An antibody interface on an SCP2 domain-containing protein

A methionine projects from a helix of the target, an SCP2 domain-containing protein from Triparma, and offers a greasy foothold on a surface otherwise rich in lysine. This account follows an antibody Fv as it is edited against that site. Every structure and every change in binding described here is a computational prediction, and none is an experimental observation.

Target sequence: MSNVDAIFLKIKEALISSNGAKLTRKFPGSCKFIVDCKGSTKILRISLKAKPIVVETGGDAEEKSDLVVTCSDDTFVKLFDGSLKPQQAFVKKLIKIKGKMSLAMKLQAVVKGVRMYGTRAKL

Starting Fv: VH: QVQLVQSGAEVKKPGSSVKVSCKASGGSFSSYFISWVRQAPGQGLEWMGGIFPAWGIINYAQKFQGRVTITADESTSTAYMELSSLRSEDTAVYYCARMGTDDSDKEFWGQGTLVTVSS VL: DIQMTQSPSSLSASVGDRVTITCRASQSIDRLLNWYQQKPGKAPKLLIYAADGLESGVPSRFSGSGSGTDFTLTISSLQPEDFATYYCQQDDVFPFTFGQGTKVEIK

Folding the sequences together gives this model.
Amino acid sequence: MSNVDAIFLKIKEALISSNGAKLTRKFPGSCKFIVDCKGSTKILRISLKAKPIVVETGGDAEEKSDLVVTCSDDTFVKLFDGSLKPQQAFVKKLIKIKGKMSLAMKLQAVVKGVRMYGTRAKL
Amino acid sequence: QVQLVQSGAEVKKPGSSVKVSCKASGGSFSSYFISWVRQAPGQGLEWMGGIFPAWGIINYAQKFQGRVTITADESTSTAYMELSSLRSEDTAVYYCARMGTDDSDKEFWGQGTLVTVSS
Amino acid sequence: DIQMTQSPSSLSASVGDRVTITCRASQSIDRLLNWYQQKPGKAPKLLIYAADGLESGVPSRFSGSGSGTDFTLTISSLQPEDFATYYCQQDDVFPFTFGQGTKVEIK
């Protein structure tokens, strides 16, 4: 299991947990992560707009999301281990953002919530 | 605790400009969205614009486009709102607000700055 | 710009009353709707975020509901400190517009 696959699983577990409702309030929208894994592409799609929360790997590249975040696997790992904030990654051009910038501003809350889930539960 | 401290009240003539400051005490602005909101006497709240330095966001309400400039100085943790070509209808209390990012990082508002425009 | 229309513009109520204030957006804003309380001479105070999320330190008698275009703030049992003006605000799309406000007065 790659580090990216492990993080995708952790995101799913955090979002479907009892804390998922709090994350829905912090990021009420849909987001697609497109992660370049050294020549292959891994995609995670999340939707926090309605209950139940939807978290799915893969999918159609043309499927619309409110926000699309594109980055390398190394950057993706840093976002979710806490060594890099999403806003810092954007300034450094380590992530590419398409879509609603008002939702992009809320990414930190989701990333932190997923990371804190691992801290409390066991990472 | 974070406090947002704004500059003092100002009396201005029509056609001039005003620059209101908003300093974060015990915090910073670079990783936060800062809104500017005004309230004319006896009236409701009016969103003027905002800045998020880390995301490179600067946005102004269309009503103020061309007259308002919002900036932030990370080294001093201070945001600024400058409104030019002042008119009597610009008489208002001007607020800055730092938006929260999560449960541990609350939204804070400045105390407000009264700007009076009169001849 | 998204127009936010509050109703009513004012209301009179007694301590203990259930108070309901509505807010309508001119287009869907999903659940990206905040409610603020403002007392005279004071800055606004955030009560509700994302339509139904209670801000830390806000009493549980305040609740919010709605999605899309129609939103409601409810005070289940009005207290003396709740006499204030209430504003909705959308934070979905710039500019982050406010409603016109609802003044809640003592009967």

Antibody residues are marked HC (heavy chain) or LC (light chain) and numbered sequentially along each chain; unmarked residues belong to the target. At the outset, HC Phe33, Phe52, Trp55 and Ile57 gather around the methionine, Met105. CDR-H3 reaches Lys26 and Lys112, while the light chain faces Arg25, Pro28 and Lys106. Each variant is made from, and compared with, the baseline, meaning the best design so far.

1. The first variant combines HC A54V in CDR-H2 with HC D102K in CDR-H3. The alanine rests against Gln87, and the aspartate forms a salt bridge with Lys112. Carrying these edits, the Fv is predicted to bind worse than the baseline, which is retained. No reliable pose emerges, so the new contacts are unknown. Setting a lysine against Lys112 plausibly turns attraction into repulsion, although the bulkier valine may contribute.

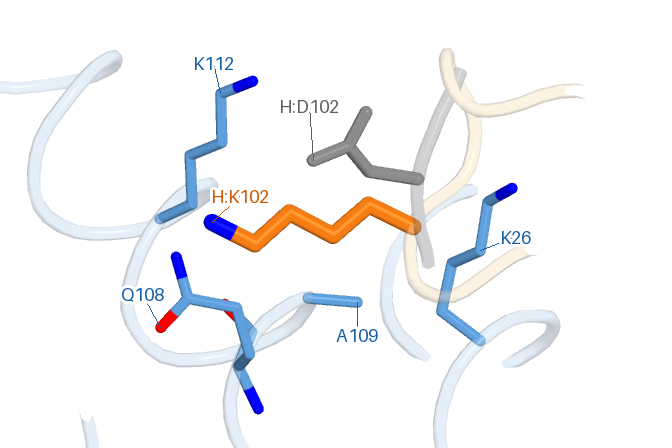
HC D102K, laid onto the baseline pose near Lys26, Gln108, Ala109 and Lys112, with the old side chain gray, the new one orange and target residues blue. Only one of the repeated predictions is pictured each time, with dashes for its possible hydrogen bonds; a bond that most other predictions lack is treated as absent in the text.

2. LC L32D replaces a CDR-L1 leucine that lies against Pro28 and Lys106. The prediction flags a possible loss of affinity, and the leucine stays. The complex cannot be modelled with confidence. An acid might seem a natural partner for Lys106, but a short, charged side chain is probably a poor cover for the proline ring.

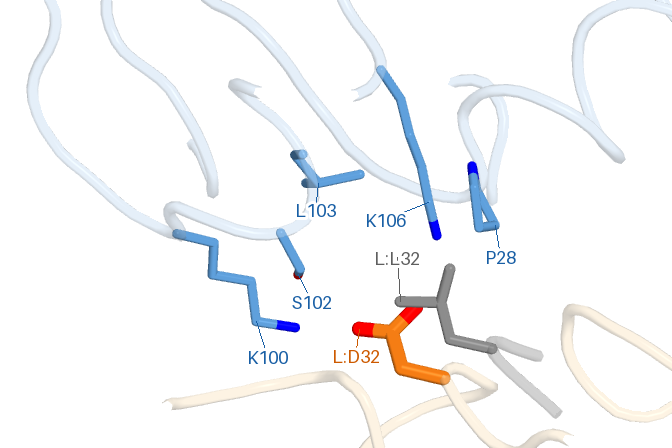
LC L32D beside Pro28, Lys100, Ser102, Leu103 and Lys106.

3. LC L32Q exchanges the same leucine, between Pro28 and Lys106, for glutamine. It would seem that this edit leaves predicted affinity much higher, and the variant becomes the baseline. The glutamine keeps the contact with Pro28, and LC Asp92 settles against Lys100, while a few contacts lapse, including that of HC Trp55 with Ile95. These shifts alone do not explain so large a gain. A neutral amide may suit a position bordered by both a nonpolar ring and polar groups.

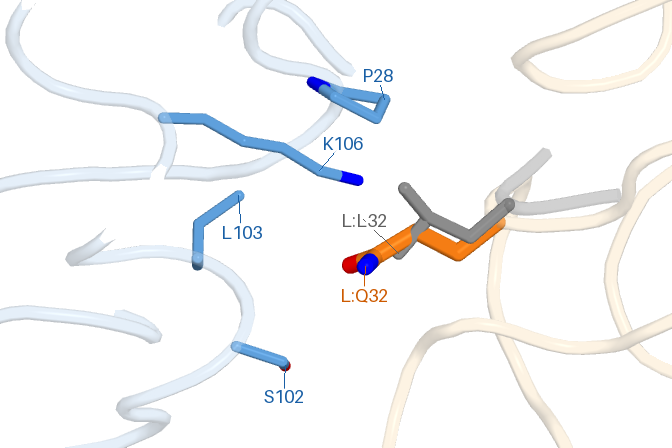
LC L32Q beside Pro28, Ser102, Leu103 and Lys106.

4. HC F33I in CDR-H1 is paired with LC Y49L in the framework. The phenylalanine touches Met105 and the tyrosine touches Arg25. With both edits, the Fv is expected to bind far worse, and neither is kept. The isoleucine still meets Met105, but HC Ile57 loses its contact there, and the leucine lies against Lys26 instead of Arg25. Flat aromatic rings pack well against methionine and arginine, so either replacement could be responsible.

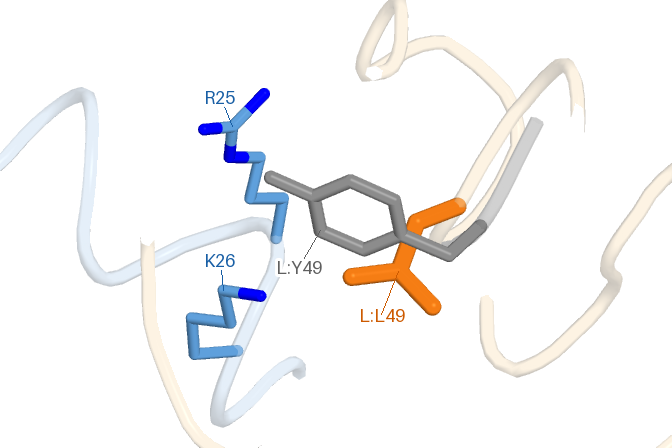
LC Y49L beside Arg25 and Lys26.

5. LC D30Y and LC R31Y remove neighbouring charges from CDR-L1. In the baseline, the aspartate bridges to Lys49 and Lys100 but sits near Asp66, and the arginine sits near Lys51. The pair is flagged as a predicted gain in affinity and is carried forward. LC Tyr30 lies against Pro28 and Lys49 and hydrogen-bonds to the Leu48 backbone. LC Tyr31 takes over the packing on Arg25 from LC Tyr49 and LC Ala50, and HC Trp55 extends to Ile95, Met101 and Leu107. Added packing and relief from like charges appear to outweigh the lost salt bridges.

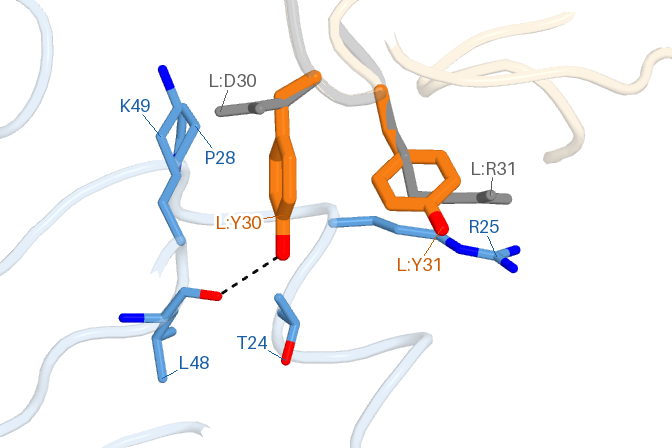
LC D30Y and R31Y near Thr24, Arg25, Pro28, Leu48 and Lys49, with the old binder laid onto the new pose.

6. HC S31D in CDR-H1 accompanies LC Q32E. The serine makes a backbone hydrogen bond with Gln87; the glutamine, in the current pose, touches Pro28 and hydrogen-bonds to Lys106 and the Arg25 backbone. Together the edits would seem to leave computed affinity much lower, so the baseline stands. Both acids find salt bridges, the aspartate with Lys85 and the glutamate with Lys106, but the hydrogen bonds to Gln87 and Arg25 disappear. Glutamate cannot donate a hydrogen bond to a backbone carbonyl as glutamine can, which may matter more than the added charge pairs.

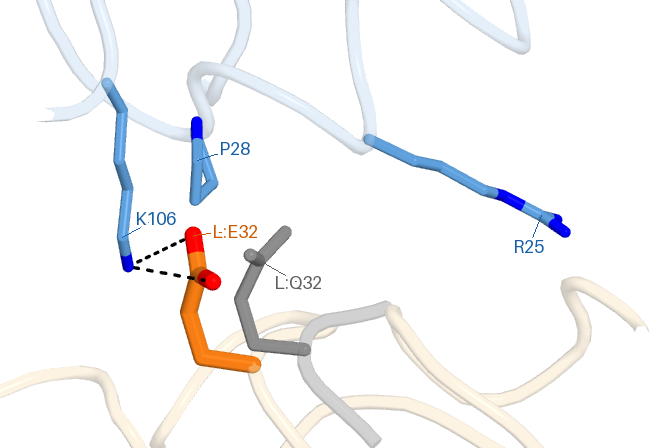
LC Q32E beside Arg25, Pro28 and Lys106.

7. LC Y30F is combined with LC V93D in CDR-L3. The tyrosine contacts Pro28, Lys49 and the Leu48 backbone, whereas the valine only grazes Lys100. Carrying these edits, the Fv is predicted to bind better, and both enter the baseline. The phenylalanine gives up the hydrogen bond but adds Arg25 to its packing, which suggests that the ring matters more than the hydroxyl. The aspartate merely brushes Lys100 and Ser102, though its charge may complement this basic surface from a distance.

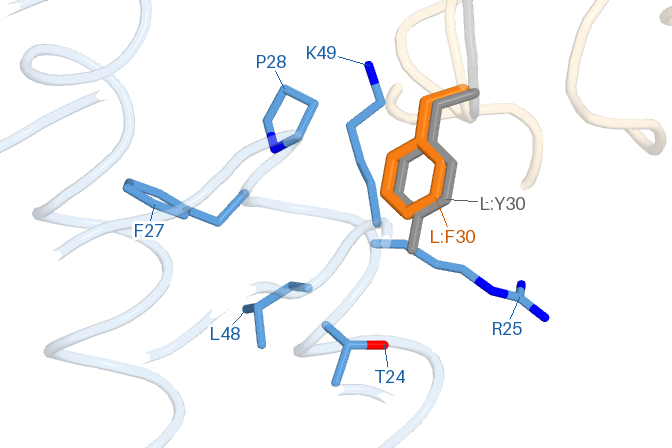
LC Y30F among Thr24, Arg25, Phe27, Pro28, Leu48 and Lys49.

8. HC S104T in CDR-H3 comes with LC D52G in CDR-L2. The serine hydrogen-bonds to Lys112, and the aspartate forms a salt bridge with Arg25. Here the flag is for a large predicted loss of affinity, and the variant is set aside. Threonine preserves the bond to Lys112, but glycine scarcely reaches Arg25. Despite some new contacts around Thr24, Arg25 and Lys26, the heavy chain loses contacts with Gln87 and Gln108. The missing salt bridge is the likeliest cause, although the threonine cannot be excluded.

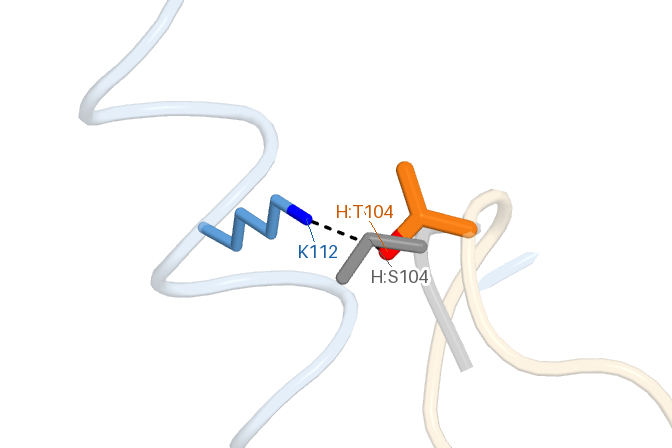
HC S104T beside Lys112.

9. HC F33I and LC Q32E now appear together, replacing the phenylalanine on Met105 and the glutamine that meets Arg25, Pro28 and Lys106. It would seem that they leave predicted affinity far lower, and the baseline is unchanged. There is no dependable pose to interpret. Each edit has now featured in two unfavourable pairings, which casts suspicion on both without isolating either.

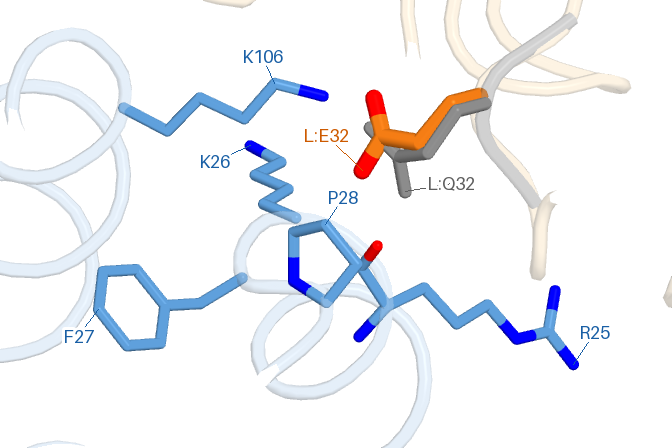
LC Q32E, laid onto the baseline pose near Arg25, Lys26, Phe27, Pro28 and Lys106.

10. LC Y31F and LC D93A alter the tyrosine on Arg25 and the aspartate that skims Lys100 and Ser102. So edited, the Fv is expected to bind far worse, and both original residues remain. The phenylalanine still covers Arg25, the alanine makes no lasting contact, and HC Asp102 no longer packs against Gln108. Such small changes hardly account for the outcome, though the loss of negative charge near Lys100 may play a part.

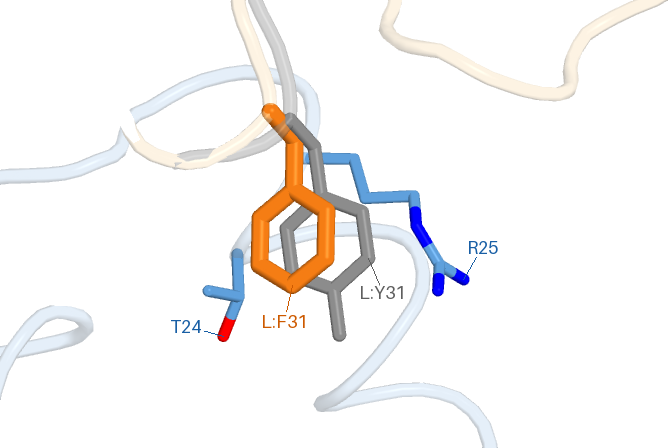
LC Y31F beside Thr24 and Arg25.

11. HC W55L in CDR-H2 is paired with LC D92L in CDR-L3. The tryptophan fills a largely hydrophobic hollow formed by Pro86, Gln87, Phe90, Ile95, Ile97, Met101, Ala104, Met105 and Leu107; the aspartate lies loosely against Pro28, Lys100, Ser102 and Lys106. The prediction flags a large drop in affinity, and the edits are discarded. HC Leu55 reaches only Phe90, and hydrogen bonds to Gln87 and Gln108 are lost. LC Leu92 meets Pro28 and Ser102, and LC Asp93 gains a salt bridge with Lys100, but these probably cannot make up for the vacated hollow.

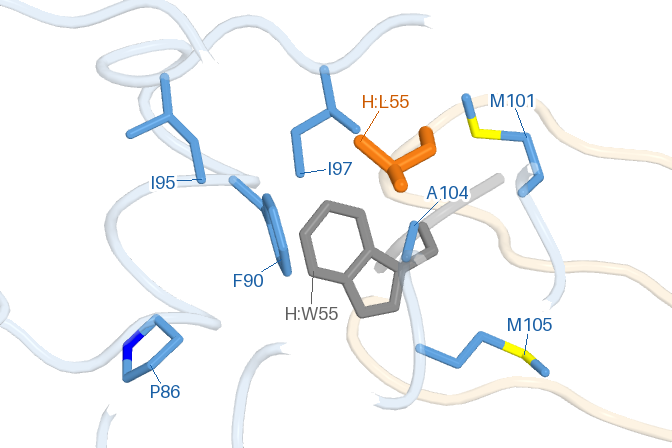
HC W55L among Pro86, Phe90, Ile95, Ile97, Met101, Ala104 and Met105.

12. HC S31D returns, this time with HC M99K in CDR-H3. The serine has its backbone hydrogen bond with Gln87, and the methionine has no persistent contact with the target. These edits would seem to leave computed affinity higher, and they join the baseline. The aspartate keeps the Gln87 bond and adds another to Gln88, while the lysine packs against Met105, presumably through its aliphatic stem. Either could supply the gain. The result also points to LC Q32E as the likelier liability in variant 6.

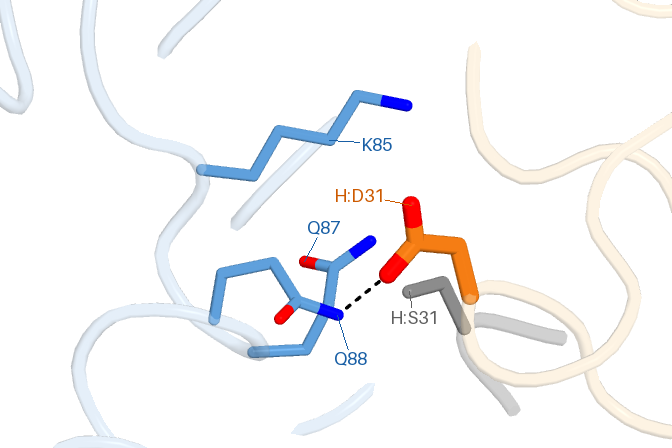
HC S31D beside Lys85, Gln87 and Gln88.

13. HC D102M is combined with LC F30K. The aspartate engages Gln108, Ala109 and Lys112, and the phenylalanine lies across Arg25, Pro28 and Lys49. Carrying these edits, the Fv is predicted to bind far worse, so the baseline holds. The pose shifts, the methionine finds no stable partner, and the lysine keeps only Pro28 while approaching the like charge of Lys100. Heavy-chain contacts with Gln87, Gln88 and Met101 also suffer. Both edits make the Fv more positive, which probably suits this site poorly.

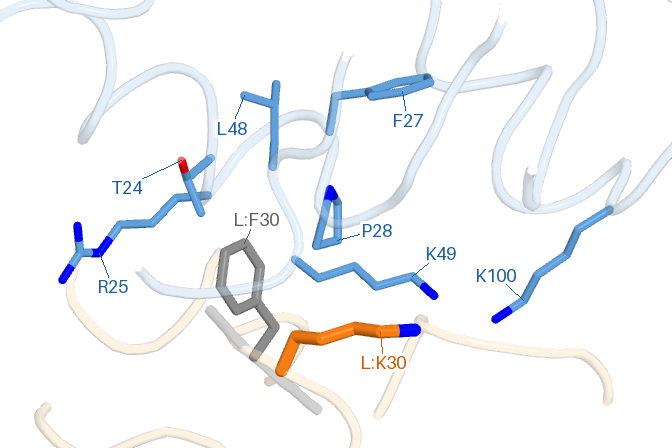
LC F30K among Thr24, Arg25, Phe27, Pro28, Leu48, Lys49 and Lys100.

14. HC D31S restores the original serine, alongside HC F52R in CDR-H2. The aspartate hydrogen-bonds to Gln87 and Gln88, and the phenylalanine packs against Gln87 and Met105. The pair is flagged for a large predicted loss of affinity and is not adopted. In a displaced pose, the serine touches Gln87 without hydrogen bonding, the arginine makes only glancing contacts, and HC Trp55 slips from Pro86 and Met101. Since earlier baselines accommodate the serine, a charge intruding on the cluster around Met105 is the more plausible cause.

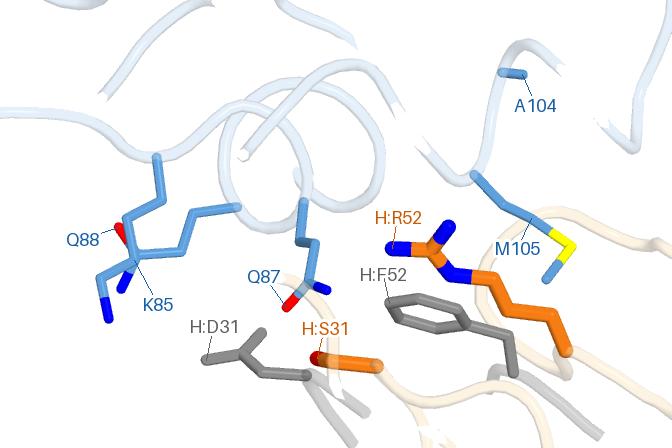
HC D31S and F52R near Lys85, Gln87, Gln88, Ala104 and Met105.

The best design overall is variant 12, which has a confidently modelled interface and is predicted to bind far better than the starting Fv. It differs from the start by HC S31D and M99K and by LC D30F, R31Y, L32Q and V93D.

Final Fv: VH: QVQLVQSGAEVKKPGSSVKVSCKASGGSFSDYFISWVRQAPGQGLEWMGGIFPAWGIINYAQKFQGRVTITADESTSTAYMELSSLRSEDTAVYYCARKGTDDSDKEFWGQGTLVTVSS VL: DIQMTQSPSSLSASVGDRVTITCRASQSIFYQLNWYQQKPGKAPKLLIYAADGLESGVPSRFSGSGSGTDFTLTISSLQPEDFATYYCQQDDDFPFTFGQGTKVEIK

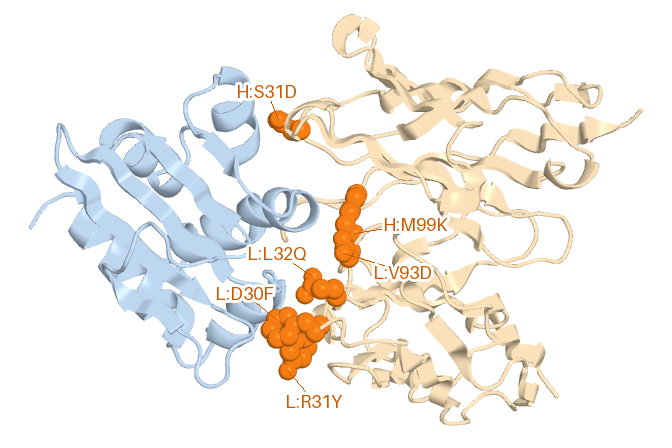
The whole final complex, with the target pale blue, the Fv pale orange and side chains that differ from the start shown as orange spheres.

The predictions favour a hydrophobic core, with HC Trp55 filling the hollow beside Phe90 and aromatic rings at HC 33 and 52 enclosing Met105. On the light chain, they favour rings at LC 30 and 31 over Arg25, Pro28 and Lys49, and a neutral glutamine at LC 32, the only position at which edits are tested singly. Around these packed regions they favour aspartates: HC 102 for Lys112, LC 52 for Arg25 and, more tentatively, HC 31 near Gln88 and LC 93 near Lys100. HC Asp103 and LC Asp91 pair with Lys26 and Lys106 in the final model but are never varied.

The changes to avoid, on these predictions, are shrinking the core aromatics, removing the acids that meet Arg25 and Lys112, and placing positive charge at HC 52, HC 102 or LC 30. Charge is nevertheless a local matter on this basic target: a lysine is accommodated at HC 99, where it packs against Met105, while an acid is disfavoured at LC 32, even with Lys106 within reach.